# Nanobody design against a DUF503 domain-containing protein

Target, a DUF503 domain-containing protein from Eubacteriales: MVVGILTLELLLAGAESLKDKRKVLKSLLERLKHRFNISVAEVGRQDNWKYSTVGISAVSGDMSYMQNILDSVVRFVENHNGVEVISVEKELL

Starting nanobody (VHH): QVQLVESGGGLVQAEGSLRLSCLVSGDVSSKYNMGWYRQAPGKQREFVARILNLGYTKYADSVRGRFTISKDNSKKTLYLQMGSLQPEDTAVYYCRLRNFEEYWGQGTQVTVSS

In silico complex, binder last:
Amino acid sequence: MVVGILTLELLLAGAESLKDKRKVLKSLLERLKHRFNISVAEVGRQDNWKYSTVGISAVSGDMSYMQNILDSVVRFVENHNGVEVISVEKELL
Amino acid sequence: QVQLVESGGGLVQAEGSLRLSCLVSGDVSSKYNMGWYRQAPGKQREFVARILNLGYTKYADSVRGRFTISKDNSKKTLYLQMGSLQPEDTAVYYCRLRNFEEYWGQGTQVTVSS
């Protein structure tokens, strides 16, 4: 059993309020949940309107499949309008 | 304090190639992205390419397939390999390092003649 964890630090450069951020982030998180079999949530910087820390987890029996899922998630987030990925942390358990 | 120094710019004919380099010096954490941006006279600075701390890349549509971003961590150097250059690629090219702070180089001029 392999557990995959991503921690993404995101910049919401176009946001000018928490309301702006929540709208962009809600869209991103909903699309991630529909596209991938993962758990995803904002896990840090909830009160910051420019930045967000997003946590992602998945489980699989196959290491190669896990790596492919996590890579696809990172690319999906990078291509979502309204966010810039500042950094990625990846952990496999 | 982080310093970014670009090099490799110059004059090239259309369809030519150049490789830009950006040397990173100073204390830099491993959790950041780097990228190339460009600014033509009278225009706003625009995104060209970005590479994340784990090697994921993104390109502007206008350069996809012609430009390649890469990084050599041992040399602390970011690269932009530019192929099939066109006059529209003429600009000052800037190296950017982004974490919770933003750092820019001084820029290097790229001029593509027709």

Residues are numbered sequentially along each chain, without an antibody numbering scheme. The site on the target includes a strand running from Glu84 to Lys90 and a helical surface made of Asp71, Val74, Arg75, Glu78 and Asn79. Further strand residues (Glu9, Leu11 and Tyr51) and the loop residue Arg45 complete it. The site mixes acidic side chains with hydrophobic patches, and all three of the nanobody's CDR loops reach it.

Every structure and outcome here comes from computation, and none from an assay. Each variant is built on the working design, the best one so far, and compared with it. Changed residues always belong to the binder.

## The loops facing the Glu84 to Lys90 strand

When Leu52 to Met is modeled, the complex with the target is stabilized. Both side chains at this CDR2 position lie against target Glu78 and Val85, and the new contacts appear elsewhere: binder Lys31 meets target Ser87, binder Tyr56 meets target Val88, and binder Arg98 meets target Leu11. The flexible methionine may let the loops settle a little differently. Met52 enters the working design.

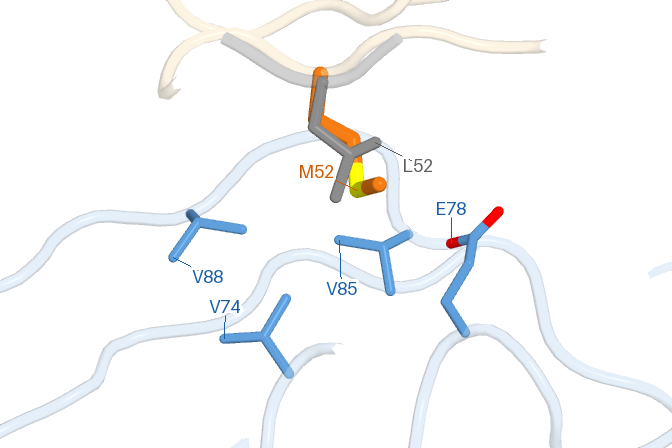
Leu52 to Met, with the old side chain in gray, the new one in orange, and target Val74, Glu78, Val85 and Val88 in blue. Dashes in these pictures mark polar contacts in a single prediction; the discussion ignores those that don't recur across predictions.

For Tyr32 to Ser, in CDR1, the computed verdict is destabilizing for binding. The tyrosine only grazes target Ile86 and Ser87, and the serine grazes Ile86 alone. Binder Met52 gains contact with target Val74, but binder Lys31 loses its contact with Ser87. The ring may help shape CDR1 despite touching the target so lightly. Tyr32 stays.

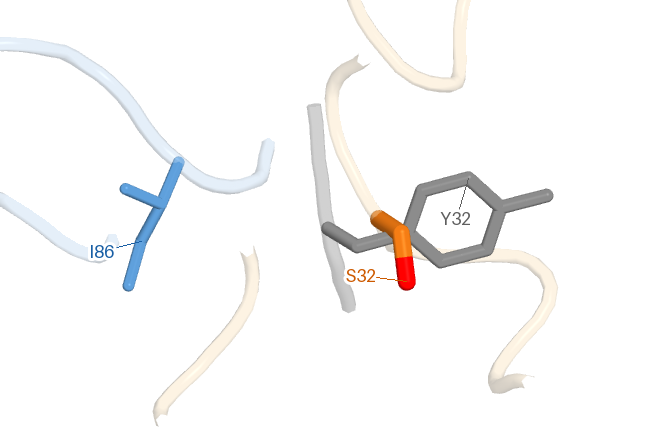
Tyr32 to Ser, beside target Ile86.

The variant combining Asn53 to Thr, Asn99 to Asp and Phe100 to Tyr is predicted to perform far worse against the target than the working design. In the working design, Asn53 in CDR2 rests on target Ser87 and hydrogen-bonds to the backbone of Val88. In CDR3, Asn99 brushes target Ile86, while Phe100 lies against target Arg45, Tyr51 and Ile86 and bonds to Tyr51 through its backbone. The variant cannot be placed reliably on the target, so no single change can be blamed, and none is kept.

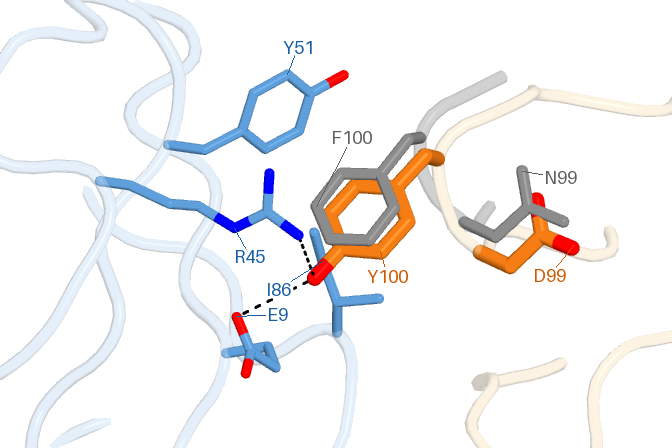
Phe100 to Tyr and Asn99 to Asp, with target Glu9, Arg45, Tyr51 and Ile86.

Lys31 to Leu is expected to make the nanobody a much looser binder. This CDR1 lysine forms a salt bridge with target Glu89 and touches Ser87. With leucine, the binding position becomes too uncertain to read contacts from. Leucine offers neither charge nor a hydrogen-bonding group to the nearby glutamate, which plausibly explains the loss. Lys31 stays.

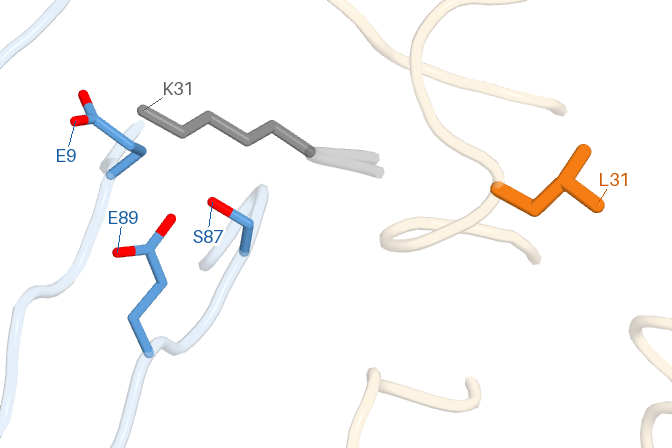
Lys31 to Leu, with the variant laid onto the earlier design's pose near target Glu9, Ser87 and Glu89.

The Asn53 to Ser variant seems, in the model, to bind far less strongly than the working design. Serine loses the hydrogen bond to the backbone of target Val88 and the contact with Ser87, and only skims Val88. Binder Arg98 gains contact with target Ile86, but binder Asn33 loses its hydrogen bonds to target Glu84 and the Ile86 backbone, and binder Lys31 leaves Ser87. Serine is polar, but probably too short to stand in for the amide. The change is dropped.

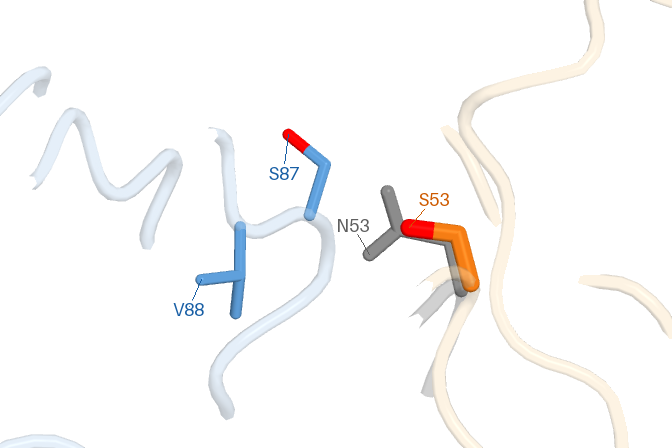
Asn53 to Ser, beside target Ser87 and Val88.

## The flanks of the strand in CDR3 and CDR1

Modeling Arg98 to Gln stabilizes the complex. The CDR3 arginine touches target Leu11 and hydrogen-bonds to Tyr51, whereas glutamine keeps only the Leu11 contact. Meanwhile, binder Lys31 gains a salt bridge with target Glu9. A smaller, neutral residue may leave that glutamate more available to the lysine, a trade that appears to be worth the lost hydrogen bond. Gln98 joins Met52 in the working design.

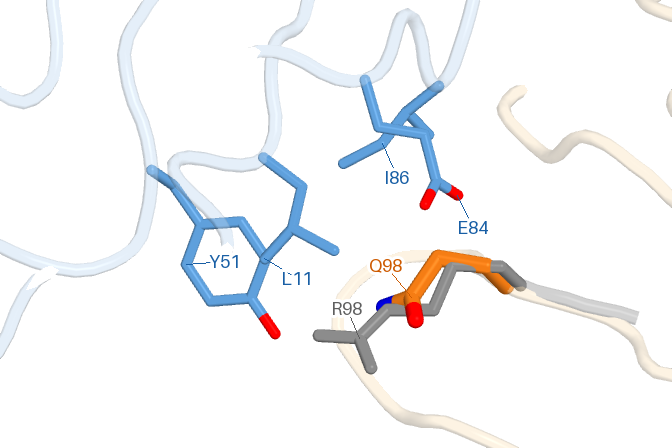
Arg98 to Gln, with target Leu11, Tyr51, Glu84 and Ile86.

For Ser29 to Pro, the computed verdict is neutral for binding. Neither residue makes lasting contact with the target from this part of CDR1. Proline restricts the backbone, which the loop appears to tolerate without clear benefit. The working design is unchanged.

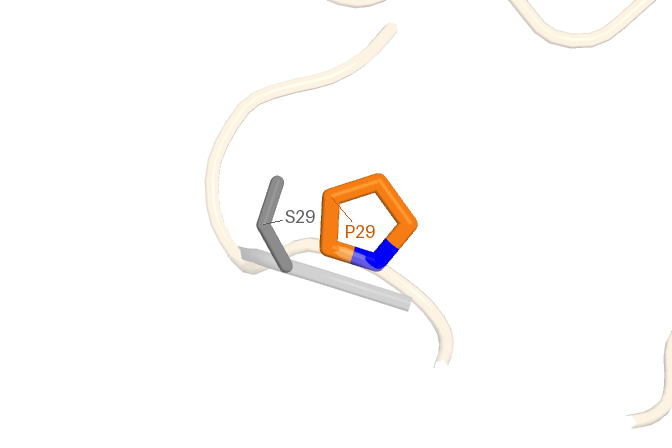
Ser29 to Pro, with no target residue close enough to be drawn.

## CDR2 at the Val88 backbone

Against the target, the Asn53 to Ile form is predicted to perform far worse than the working design. Isoleucine still touches target Ser87, but its side chain cannot hydrogen-bond to the Val88 backbone. Binder Lys31 loses target Glu9 and Ser87, and binder Asn33 loses its backbone bond with target Ile86. New contacts from binder Asn33 to target Glu84 and from binder Tyr56 to target Glu78 do not compensate. Filling the space is evidently not enough, and Asn53 stays.

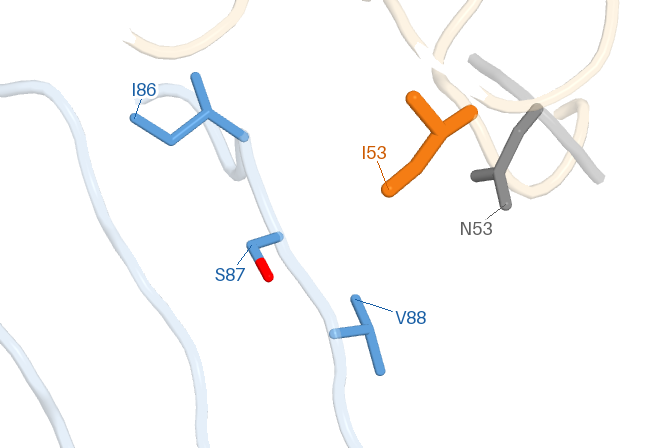
Asn53 to Ile, with the old binder laid onto the new pose beside target Ile86, Ser87 and Val88.

Asn53 to Gln likely makes the modeled nanobody a much looser binder. Glutamine carries the same amide one carbon farther out, yet it makes only glancing contact with target Val88 and loses the hydrogen bond. Binder Tyr56 picks up target Arg75, while binder Lys31 and Asn33 suffer the same losses as with isoleucine. Taken together, serine, isoleucine and glutamine suggest that this position needs an amide at asparagine's reach to keep the loops aligned on the strand. The change is dropped.

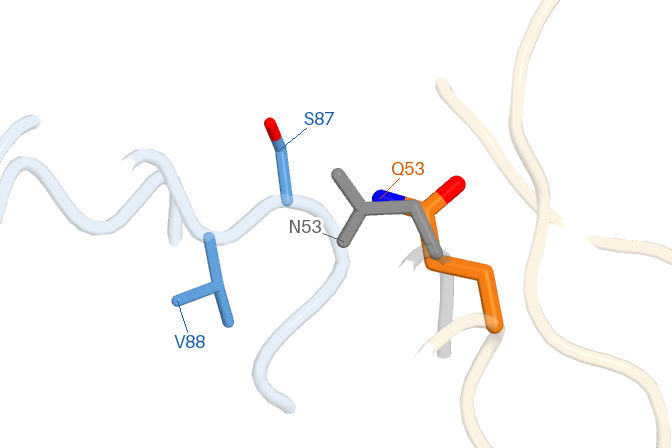
Asn53 to Gln, beside target Ser87 and Val88.

## Combined changes across the CDRs

The variant with Tyr32 to Phe, Arg96 to Lys and Phe100 to Arg appears, by prediction, to bind far less strongly. No dependable arrangement of the complex emerges. Phenylalanine removes the hydroxyl from a residue with little direct contact. Lysine keeps the charge with which CDR3's Arg96 pairs with target Glu84, but shortens its reach. Arginine replaces a ring seated among target Glu9, Arg45, Tyr51 and Ile86, and could repel Arg45. These effects cannot be separated, and all three changes are discarded.

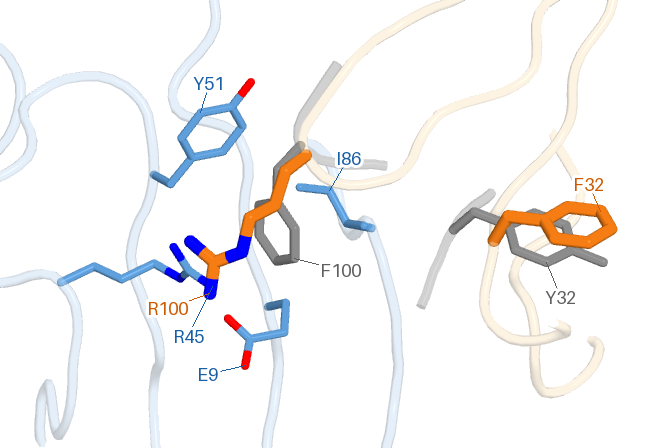
Phe100 to Arg and Tyr32 to Phe, with the variant laid onto the earlier design's pose near target Glu9, Arg45, Tyr51 and Ile86.

When Leu54 to Phe, Arg96 to Trp and Gln98 to Ile are modeled together, the complex is strongly destabilized. In the working design, Leu54 in CDR2 lies against target Val88 and Lys90, Arg96 pairs with target Glu84, and Gln98 touches target Leu11. The variant's placement is again unresolved. Tryptophan cannot form the salt bridge, but added bulk at 54 or branching at 98 could also matter. None is kept.

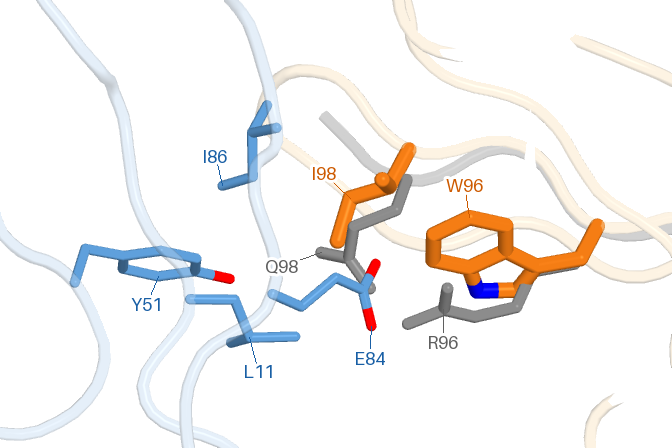
Gln98 to Ile and Arg96 to Trp, with the variant laid onto the earlier design's pose near target Leu11, Tyr51, Glu84 and Ile86.

For Tyr32 to Ser, Asn53 to Ile and Tyr56 to Asp together, the computed verdict is strongly destabilizing. The binder shifts on the target. Ser32 falls out of contact, and Ile53 lies against target Val85, Ile86 and Val88 while its backbone bonds to Glu78. Tyr56 in CDR2 covers target Asp71, Val74 and Val88 and hydrogen-bonds to Asp71. Its replacement forms a salt bridge with target Arg75 but sits close to the similarly charged Glu78.

Binder Leu54 moves against target Val74 and Arg75, and binder Lys31 and Asn33 lose contacts along the strands. Ser32 and Ile53 are each unfavorable alone, so the share due to Asp56 is unknown. The working design stands.

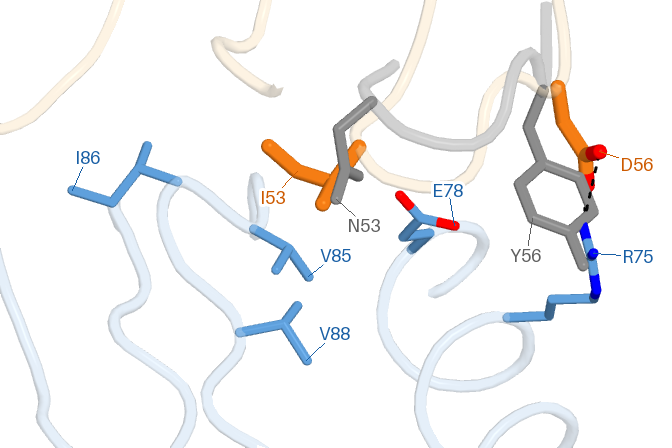
Asn53 to Ile and Tyr56 to Asp, with the old binder laid onto the new pose near target Arg75, Glu78, Val85, Ile86 and Val88.

The form carrying Ser29 to Pro, Met34 to Leu and Met52 to Leu is predicted to perform better against the target than the working design. Positions 29 and 34 in CDR1 have no persistent target contact before or after, and the restored Leu52 touches target Glu78 and Val85 just as methionine does. The contacts do not explain the gain. Pro29 is neutral alone and Met52 is favored in the starting background, so Leu34 or the combination may help, but neither is isolated. All three changes enter the working design.

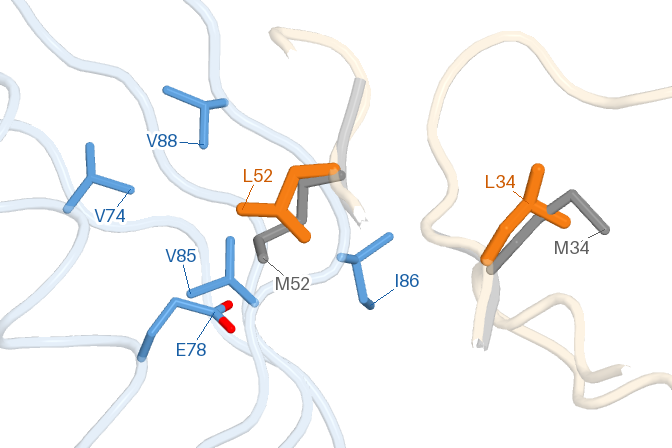
Met52 to Leu and Met34 to Leu, with target Val74, Glu78, Val85, Ile86 and Val88.

## The helix and the edges of the site

Lys58 to Leu is expected to make the nanobody a much looser binder. This CDR2 lysine touches target Glu78 and hydrogen-bonds to its backbone, and leucine keeps only the touch. Binder Asn33 and Arg50 gain bonds to the target backbone at Ile86 and Val85, respectively. However, Asn33 loses its bond to target Glu84, and binder Lys31 loses target Glu9 and Ser87. The lysine's amino group probably anchors the loop at the helix, helping to position the rest of the binder. Lys58 stays.

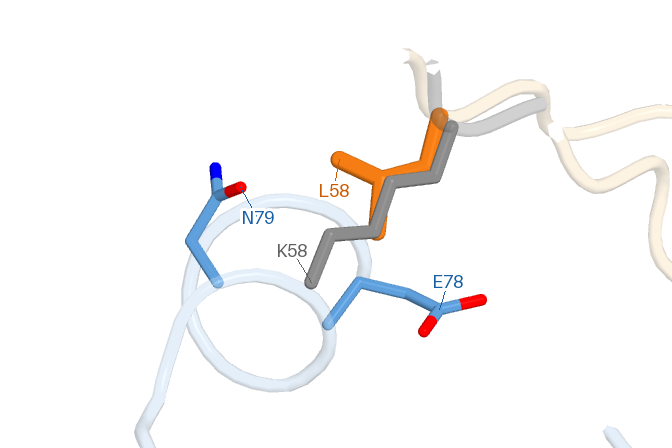
Lys58 to Leu, beside target Glu78 and Asn79.

The Asn99 to Met variant seems, in the model, to bind less strongly than the working design. Both residues make only faint contact with target Tyr51 and Ile86, so the contacts leave this result unexplained. An effect on the shape of CDR3 is possible. Asn99 stays.

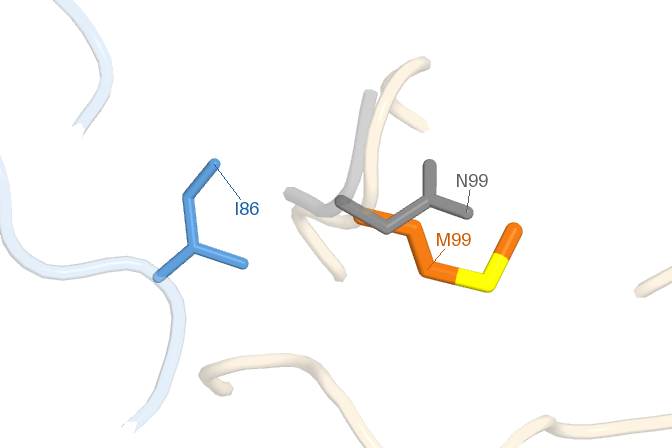
Asn99 to Met, beside target Ile86.

When Lys31 to Tyr is modeled, the complex is destabilized. Tyrosine touches target Ser87 and Glu89 and hydrogen-bonds to Glu89, but it gives up the lysine's salt bridges with Glu9 and Glu89. Binder Leu54 also loses contact with target Lys90. Along with the leucine result, this suggests that a polar tip only partly substitutes for positive charge here. Lys31 stays.

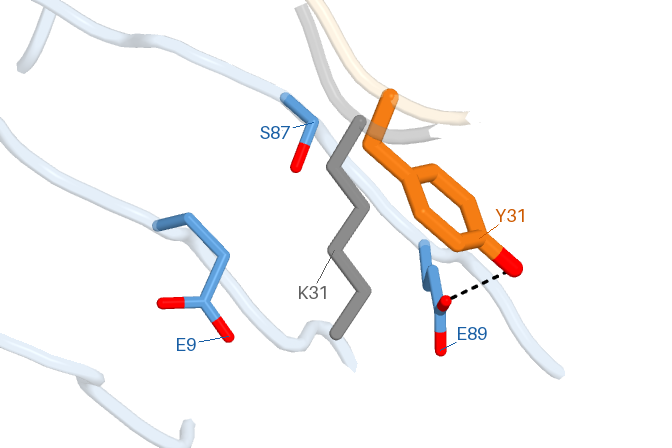
Lys31 to Tyr, with target Glu9, Ser87 and Glu89.

## The resulting design and what the target favors

The best design overall differs from the start by Ser29 to Pro, Met34 to Leu and Arg98 to Gln, with position 52 back at leucine. It is predicted to bind far better than the starting nanobody, and its interface is modeled with confidence.

Final sequence: QVQLVESGGGLVQAEGSLRLSCLVSGDVPSKYNLGWYRQAPGKQREFVARILNLGYTKYADSVRGRFTISKDNSKKTLYLQMGSLQPEDTAVYYCRLQNFEEYWGQGTQVTVSS

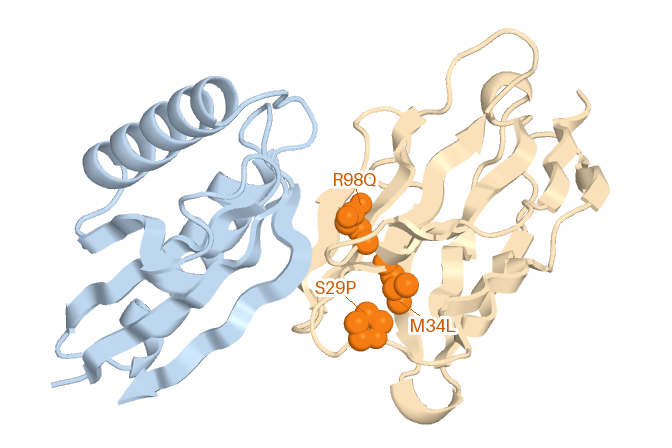
The whole final complex, with the target in pale blue, the binder in pale orange, and side chains that differ from the start as orange spheres.

The predictions favor a binder that hydrogen-bonds along the target's Glu84 to Lys90 strand and meets the surrounding glutamates with well-placed positive charges. The clearest preferences are asparagine at 53 for the target's Val88 backbone, lysine at 31 for target Glu9 and Glu89, and lysine at 58 for the target's Glu78 backbone. Positive charge is not favored everywhere, since glutamine does better than arginine at 98, beside target Leu11. Leucine and methionine both fit at 52, against target Glu78 and Val85.

Other binder residues carry the modeled interface without having been varied alone. Asn33 bonds to target Glu84 and the backbone of Val85 and Ile86. Arg50 pairs with target Glu78 and Glu84, and Arg96 with Glu84. Leu54 supplies a nonpolar surface for target Val88 and Lys90, while aromatic rings suit position 56, over target Asp71 and Val74, and position 100, among target Glu9, Arg45, Tyr51 and Ile86.

The predictions argue against changing the length or polarity of Asn53, and against replacing Lys31 or Lys58 with uncharged residues. They also disfavor serine at 32 and methionine at 99, so a residue with little direct contact should not be assumed free to change.